Client: Which surface does this minibinder cover? Here are the sequences.

Target, a type II toxin-antitoxin system PemK/MazF family toxin from Alphaproteobacteria: MTPTAGNKPIPQDGDVVWVDFDPVKGKEQAGPRPAVILSTAPMHEASRMAIICPVTSNLNPWPAKVFLPEGFSVKGAILVDQVRSVDRTMRGFRFIARIPDEILAEARFKLAALIGIDLFAIARGAGQN

Starting binder: MAKAFIKFLEGMTDKKLEQYFGAPGAEEFFELQIKAVATTEEEYEKAKALYEKLKERYKKLKQ

Predicted structure:
Amino acid sequence: MTPTAGNKPIPQDGDVVWVDFDPVKGKEQAGPRPAVILSTAPMHEASRMAIICPVTSNLNPWPAKVFLPEGFSVKGAILVDQVRSVDRTMRGFRFIARIPDEILAEARFKLAALIGIDLFAIARGAGQN
Amino acid sequence: MAKAFIKFLEGMTDKKLEQYFGAPGAEEFFELQIKAVATTEEEYEKAKALYEKLKERYKKLKQ
């Protein structure tokens, strides 16, 4: 059996994958949905976990979304505030597409803000060593 | 990260202004983003100035 979604056996950051979520009750879990991988290949080589953000078809304004470009093969927005860790060996990842680097960068600076990274404060402290 | 954020602000269309500024908490979140990416005073001031111009543009959009 050959891989079904492209020729990349190790997932890469910026990949959009179809994630086959089994129903997990308690939070009205949806079925399969697209997700963007934020974790990098070295993590995937060392661990079975991946850090992902789901893609929503809900286009209502929200600051923690990154809206996918017009004409992109996946429609919707990346929900950065719904970042999660999943076991990629327990869930099927099926490659769909790869986001542009600038979109991945947008997801990353929003995540940094959400988790309280303050590079400005850190850089000012480091500069005063 | 700062160059990517500045490029994001510089490329802000009216559609994106509605998508990002139209949500509650947008102003606070932009400030957090500036602090998350800027490593120099120059980067911080440039991002802040761009953000302030976008805020003015959004206000005109909503008139």

Consultant: It covers the target helix bearing Phe109, Lys110 and Ala113, the stretch from Asp118 to Arg124, and a neighboring patch from Pro61 to Glu70. Every structure and binding outcome here is computed, not measured.

Client: What does Phe8→Lys + Ala36→Val + Tyr44→Phe do to the binder?

Consultant: Computed binding goes down sharply. Originally, binder Phe8 lies against target Glu106 and Phe109, Ala36 against Ala112 and Ala113, and Tyr44 against Phe120. The variant has no reliable pose, and this trial cannot separate the substitutions.

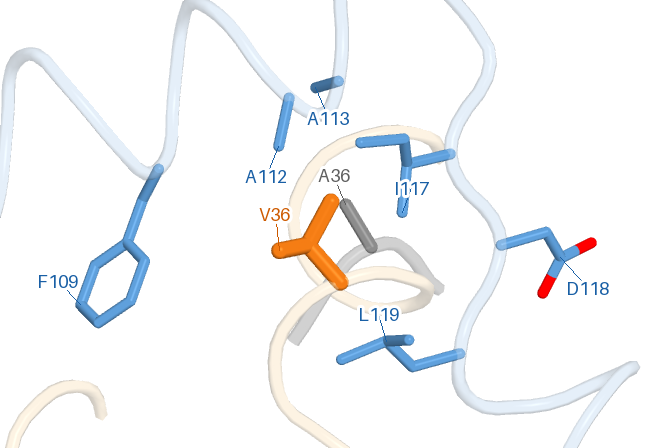
Ala36→Val near target Phe109, Ala112 and Ala113, with the old side chain gray, the new one orange and target residues blue. In every panel, a dashed line is a polar contact in that particular model; the discussion ignores those that don't recur across predictions.

Client: What about Gln33→Leu?

Consultant: Predicted binding is essentially unchanged. Leucine keeps this third-helix position's contacts with target Phe109 and Lys110 and adds Ala113, while binder Tyr20 loses its hydrogen bond to the target's Phe67 backbone. The starting design remains the incumbent.

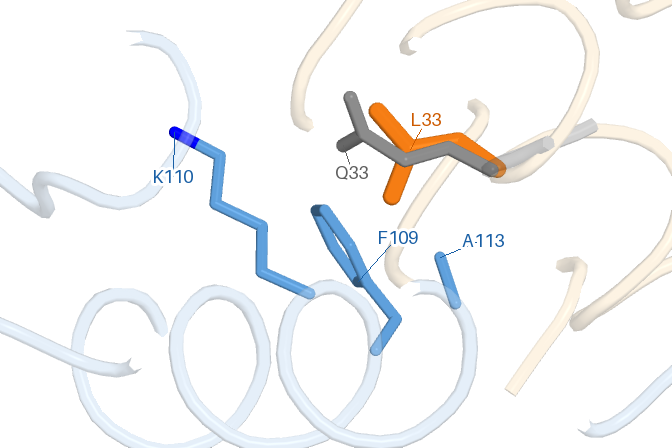
Gln33→Leu with target Phe109, Lys110 and Ala113.

Client: And Ala38→Ile?

Consultant: The modelled interaction holds about level, so alanine stays. This loop residue hydrogen-bonds to target Phe120 backbone to backbone, which isoleucine does too. Elsewhere, some contacts form and others lapse.

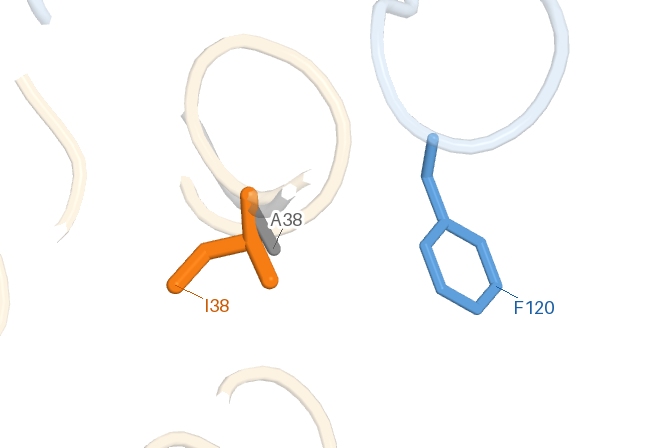
Ala38→Ile beside target Phe120.

Client: How does Ala36→Asn fare?

Consultant: It is strongly disfavored by the calculation. Alanine's methyl group, on the third helix, meets target Ala112 and Ala113. Asparagine yields no dependable pose, plausibly because a larger, polar group fits poorly against that nonpolar surface.

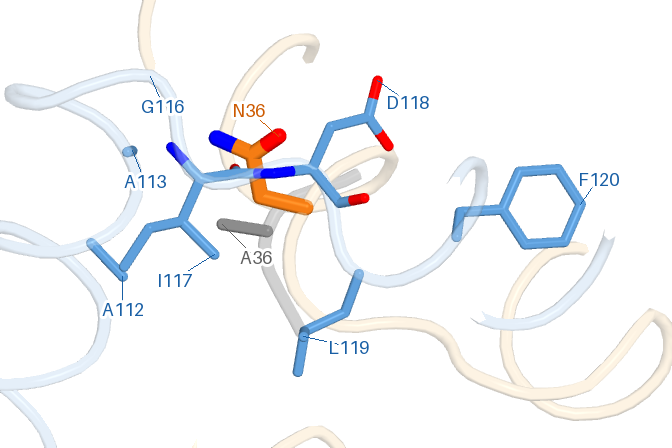
Ala36→Asn laid onto the incumbent's pose, near target Ala112, Ala113 and Ile117.

Client: Take Lys35→Leu + Ala36→Thr + Tyr44→Phe.

Consultant: This is expected to be a much weaker binder. Binder Lys35 normally rests against target Asp118 and makes backbone hydrogen bonds with Leu119 and Phe120. The variant's placement is uncertain; crowding at position 36 is plausible, but the other substitutions may contribute.

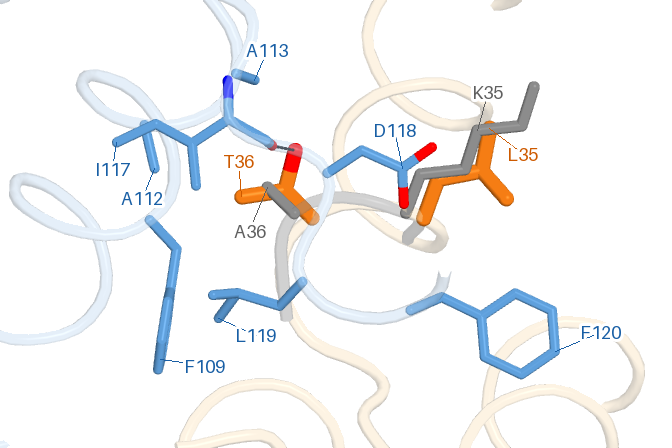
Ala36→Thr + Lys35→Leu with target Ala112, Ala113, Asp118 and Phe120.

Client: What happens with Gln19→Arg + Thr39→Glu + Glu56→Lys?

Consultant: The modelled interaction gets much weaker. In the incumbent, Gln19 touches target Phe67, Thr39 touches Leu119, and Glu56 has no lasting target contact. Each substitution alters charge, but without a trustworthy pose I cannot single one out.

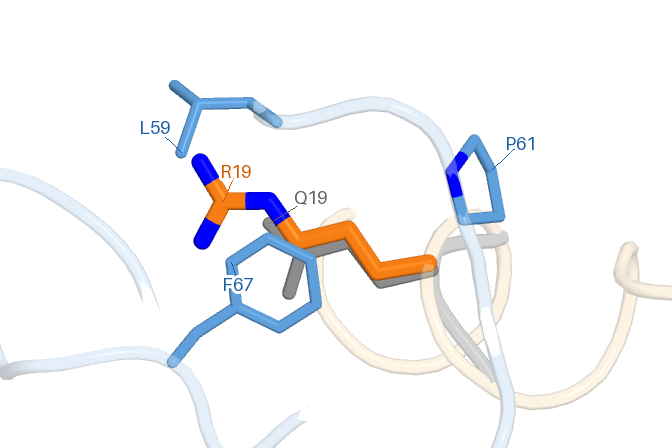
Gln19→Arg near target Leu59, Pro61 and Phe67.

Client: And Phe5→Leu, in the first helix?

Consultant: Computed binding hardly moves. Leucine meets target Phe109 as phenylalanine does, and binder Ala4 joins in, so an aromatic ring seems dispensable here. The incumbent stands.

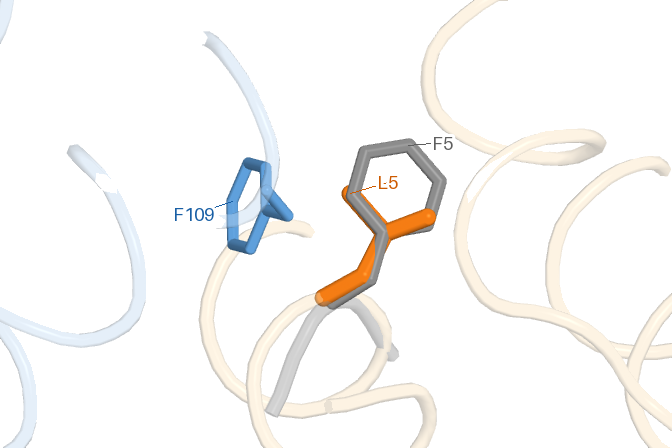
Phe5→Leu beside target Phe109.

Client: How about Phe5→Met + Pro24→Val + Lys35→Ile?

Consultant: The calculation disfavors it heavily. Besides changing the binder's contacts with target Phe109 and Asp118, it replaces a loop proline that grazes Trp62 and Pro63. Losing that rigidity, or putting a beta-branched residue in the third helix, could matter, but no clear pose emerges.

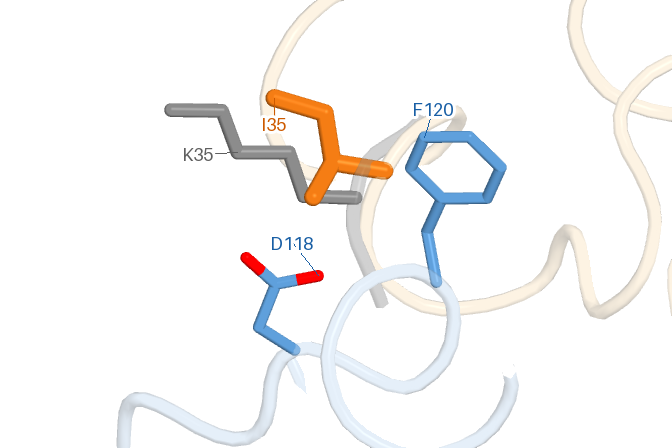
Lys35→Ile with target Asp118 and Phe120.

Client: What does Lys16→Glu do?

Consultant: Computed binding goes down. Lys16, in the second helix, has no persistent target contact, and the variant cannot be placed with confidence, so contacts don't explain this result.

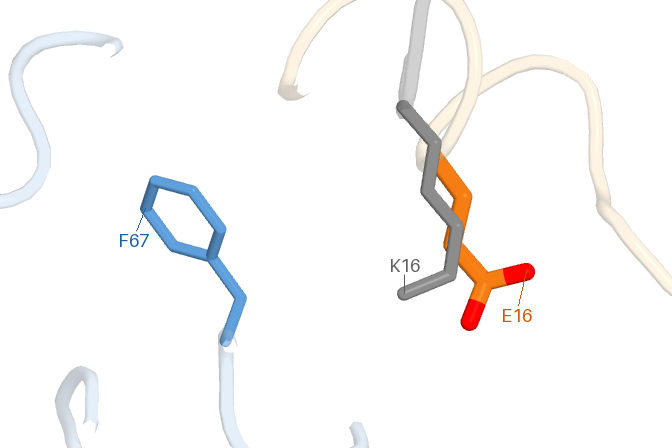
Lys16→Glu near target Phe67.

Client: And Phe8→Leu + Glu18→Phe + Ala38→Glu?

Consultant: A far weaker binder is expected. The substitutions shrink the side chain on target Glu106 and Phe109, add a ring where the binder only brushes Pro61, and put a charge near Phe120. The pose is unresolved, as is each one's share.

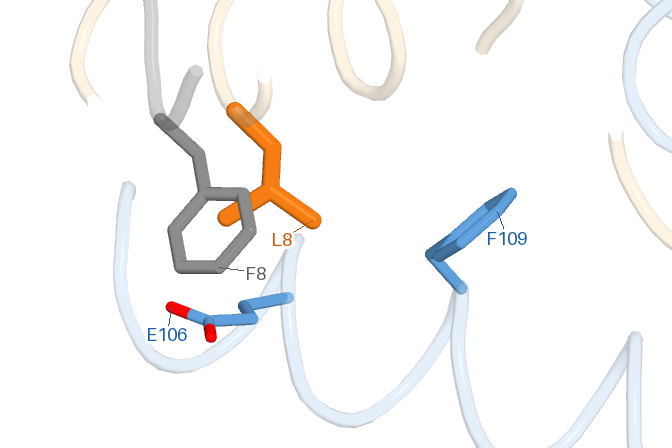
Phe8→Leu with target Glu106 and Phe109.

Client: What about Phe8→Asn + Gln19→Arg + Tyr20→Glu?

Consultant: The modelled interaction gets stronger, and this becomes the incumbent. Binder Asn8 trades contact with target Glu106 and Phe109 for a hydrogen bond to the Glu102 backbone. Arg19 stays against Phe67. Glu20 gives up tyrosine's contact and hydrogen bond with Phe67 and forms a salt bridge with Lys110, despite the like-charged Glu106 nearby. That bridge may help, but this trial isolates no substitution.

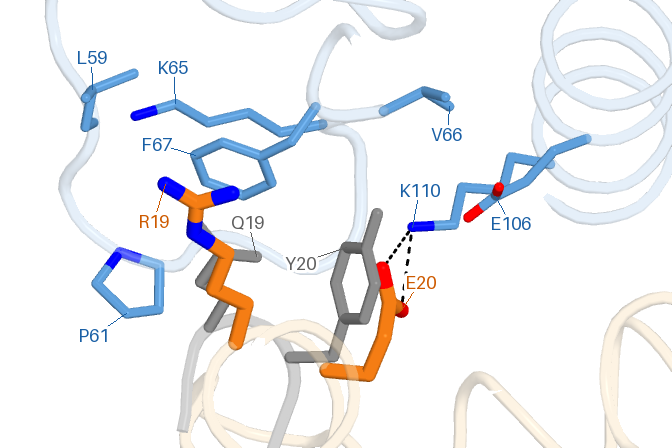
Tyr20→Glu + Gln19→Arg with target Phe67, Glu106 and Lys110.

Client: How does Phe29→Gly compare with that?

Consultant: It is disfavored by the calculation. From the third helix, binder Phe29 spans target Pro63, Lys110, Ala113 and Leu114. Glycine holds none of these contacts, presumably leaving a gap, and may also loosen the helix.

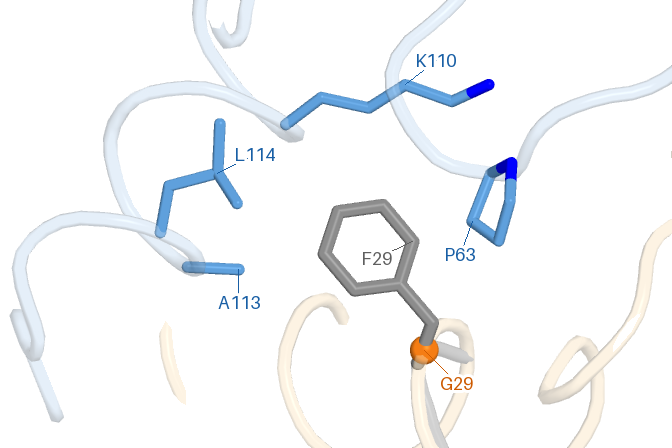
Phe29→Gly with target Pro63, Lys110, Ala113 and Leu114.

Client: And Phe5→Trp + Arg19→Ala + Ala23→Lys?

Consultant: Computed binding drops steeply. The binder gains bulk beside target Phe109, loses its long side chain on Phe67, and puts lysine where alanine nestles against Pro61, Trp62 and Pro63. Any of these could hurt, and no convincing pose distinguishes them.

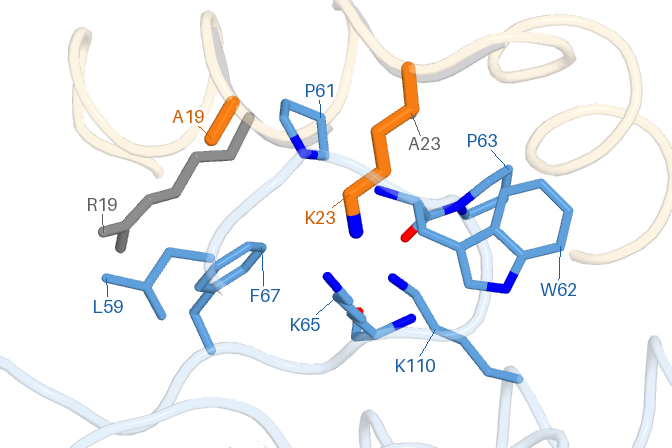
Ala23→Lys + Arg19→Ala laid onto the incumbent's pose, near target Pro61, Trp62, Pro63 and Phe67.

Client: What does Phe29→Leu give?

Consultant: It is expected to be a weaker binder. Leucine still reaches target Pro63, Lys110 and Leu114 but misses Ala113, which binder Leu32 now touches. Together with glycine, this suggests the site prefers a ring's breadth.

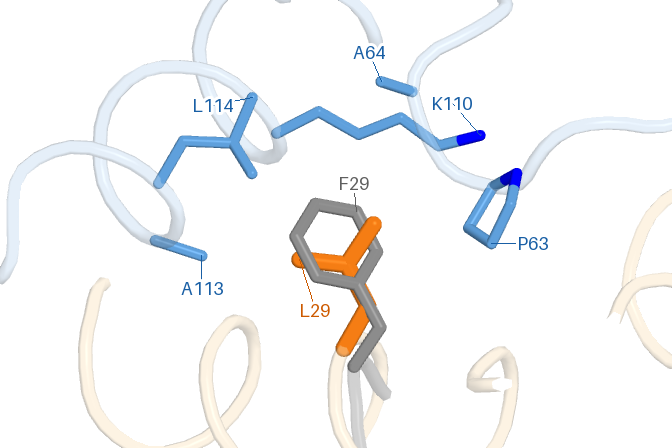
Phe29→Leu with target Pro63, Lys110, Ala113 and Leu114.

Client: How about Asn8→Trp?

Consultant: Computed binding goes up, and tryptophan is carried forward. In place of asparagine's hydrogen bond to the target's Glu102 backbone, it lies against Glu106, Phe109 and Lys110 and hydrogen-bonds to Glu106. A broad ring with an NH donor seems suited to this partly charged, partly nonpolar patch. Binder Gln33 and Ala36 also gain contacts, although Lys16 loses a salt bridge it has with Glu106 in the previous incumbent.

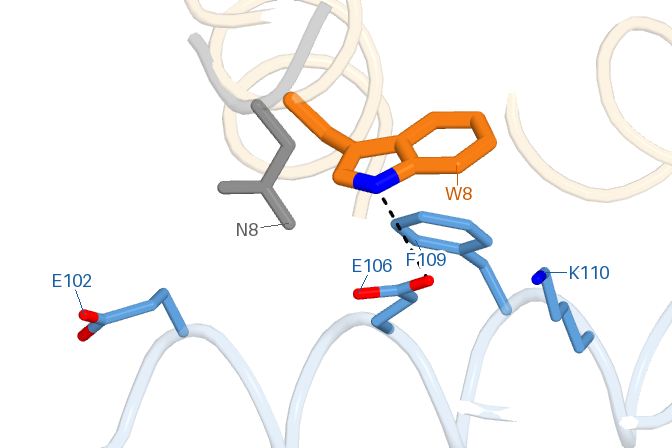
Asn8→Trp with target Glu102, Glu106, Phe109 and Lys110.

Client: And Ala36→Trp?

Consultant: The modelled interaction gets far weaker. With tryptophan replacing the methyl against target Ala112 and Ala113, the binder finds no credible pose, probably for lack of room.

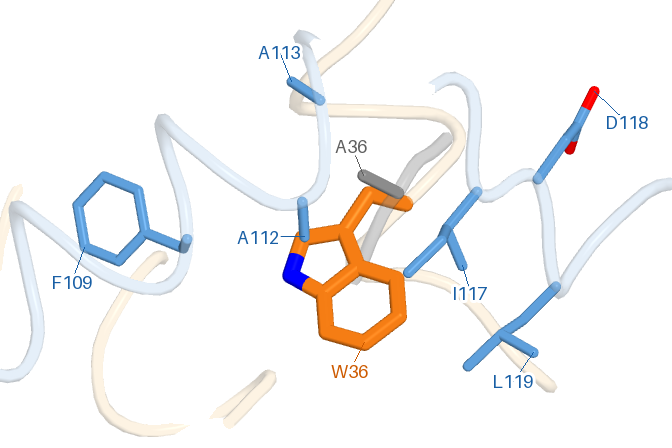
Ala36→Trp near target Phe109, Ala112, Ala113 and Leu119.

Client: What about Lys35→Asp + Ala36→Tyr + Ala38→Met?

Consultant: The combination is strongly disfavored by the calculation. Binder Asp35 only skims target Asp118, a like charge, and Phe120. Tyr36 takes over the backbone hydrogen bonds with Leu119 and Phe120, touching Ala113 and Gly116 through Asp118 but leaving Ala112. Met38 keeps its backbone bond, while Tyr44 loses Phe120. This rearrangement may be costly, but no substitution can be blamed individually.

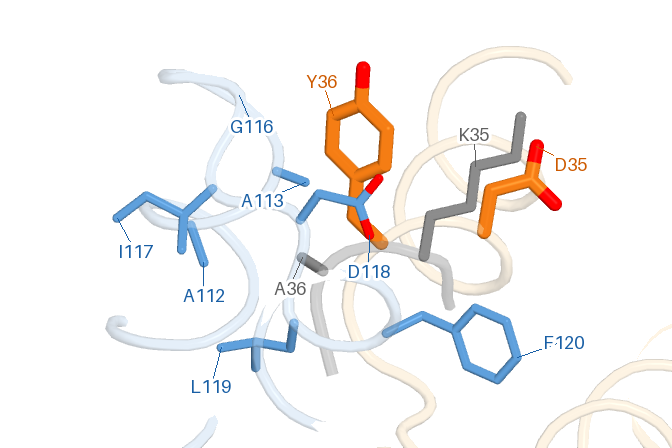
Ala36→Tyr + Lys35→Asp with target Ala113, Asp118, Leu119 and Phe120.

Client: And Ala36→Val on its own?

Consultant: Computed binding goes down a long way. Valine keeps target Ala112 and Ala113 and adds Phe109, while binder Gln33 loses Ala113. The contacts alone don't explain so large a drop. Since every larger residue tried here fares poorly, I infer that the helices have to sit very close.

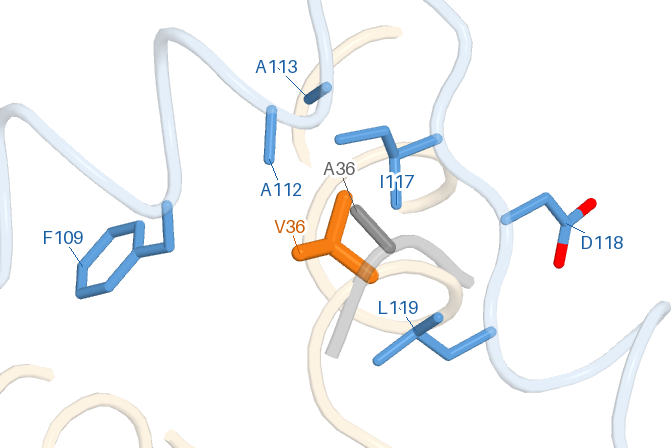
Ala36→Val with target Phe109, Ala112 and Ala113.

Client: What does Glu20→Leu do?

Consultant: A much weaker binder is predicted. The salt bridge to target Lys110 disappears, and leucine makes only glancing contact with Trp62, Pro63, Lys65, Phe67 and Lys110. The bridge apparently outweighs any repulsion from Glu106.

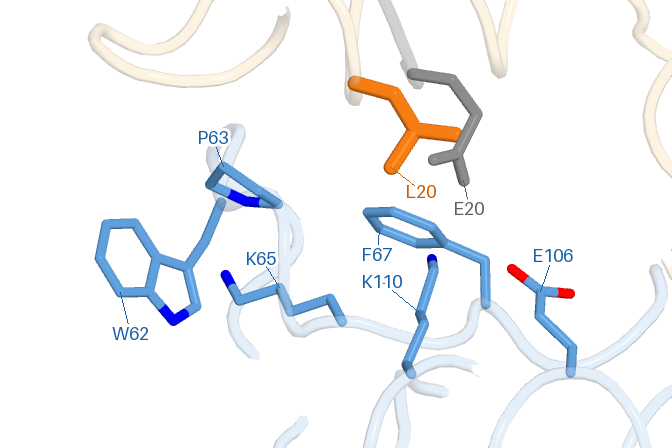
Glu20→Leu with target Lys65, Phe67, Glu106 and Lys110.

Client: Which design comes out best overall?

Consultant: The one carrying Phe8→Trp + Gln19→Arg + Tyr20→Glu relative to the start. It is expected to be a far stronger binder, and its interface is confidently modelled.

Final binder: MAKAFIKWLEGMTDKKLEREFGAPGAEEFFELQIKAVATTEEEYEKAKALYEKLKERYKKLKQ

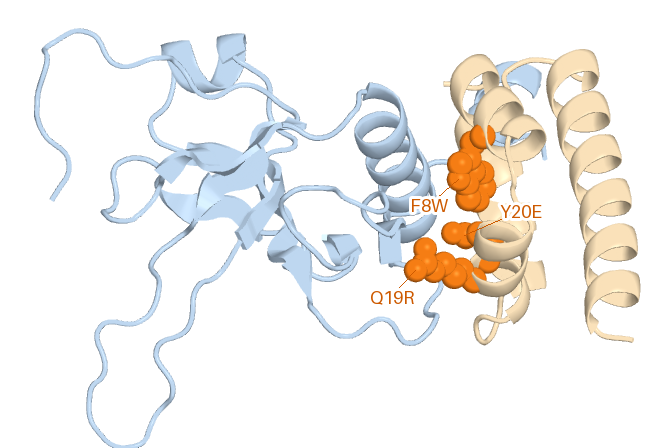
The final complex, with the target pale blue, the binder pale orange and side chains differing from the start as orange spheres.

Client: So what does this target want from a binder?

Consultant: The predictions favor close coverage of the target helix around Phe109. That means tryptophan at binder position 8 for Glu106, Phe109 and Lys110, glutamate at 20 to pair with Lys110, phenylalanine at 29 between Pro63 and Leu114, and a small alanine at 36 against Ala112 and Ala113.

Around these, binder positions 35 and 38 make backbone hydrogen bonds at target Leu119 and Phe120, Arg19 meets Phe67, and Lys15 and Glu41 pair with Glu70 and Arg124, though none of these contacts is shown individually to be essential. Leucine at 5 or 33 and isoleucine at 38 are tolerated in the starting design without predicted gain.

The calculations argue against enlarging Ala36, shrinking Phe29, swapping Glu20 for leucine and, at least in the starting design, reversing the charge of Lys16.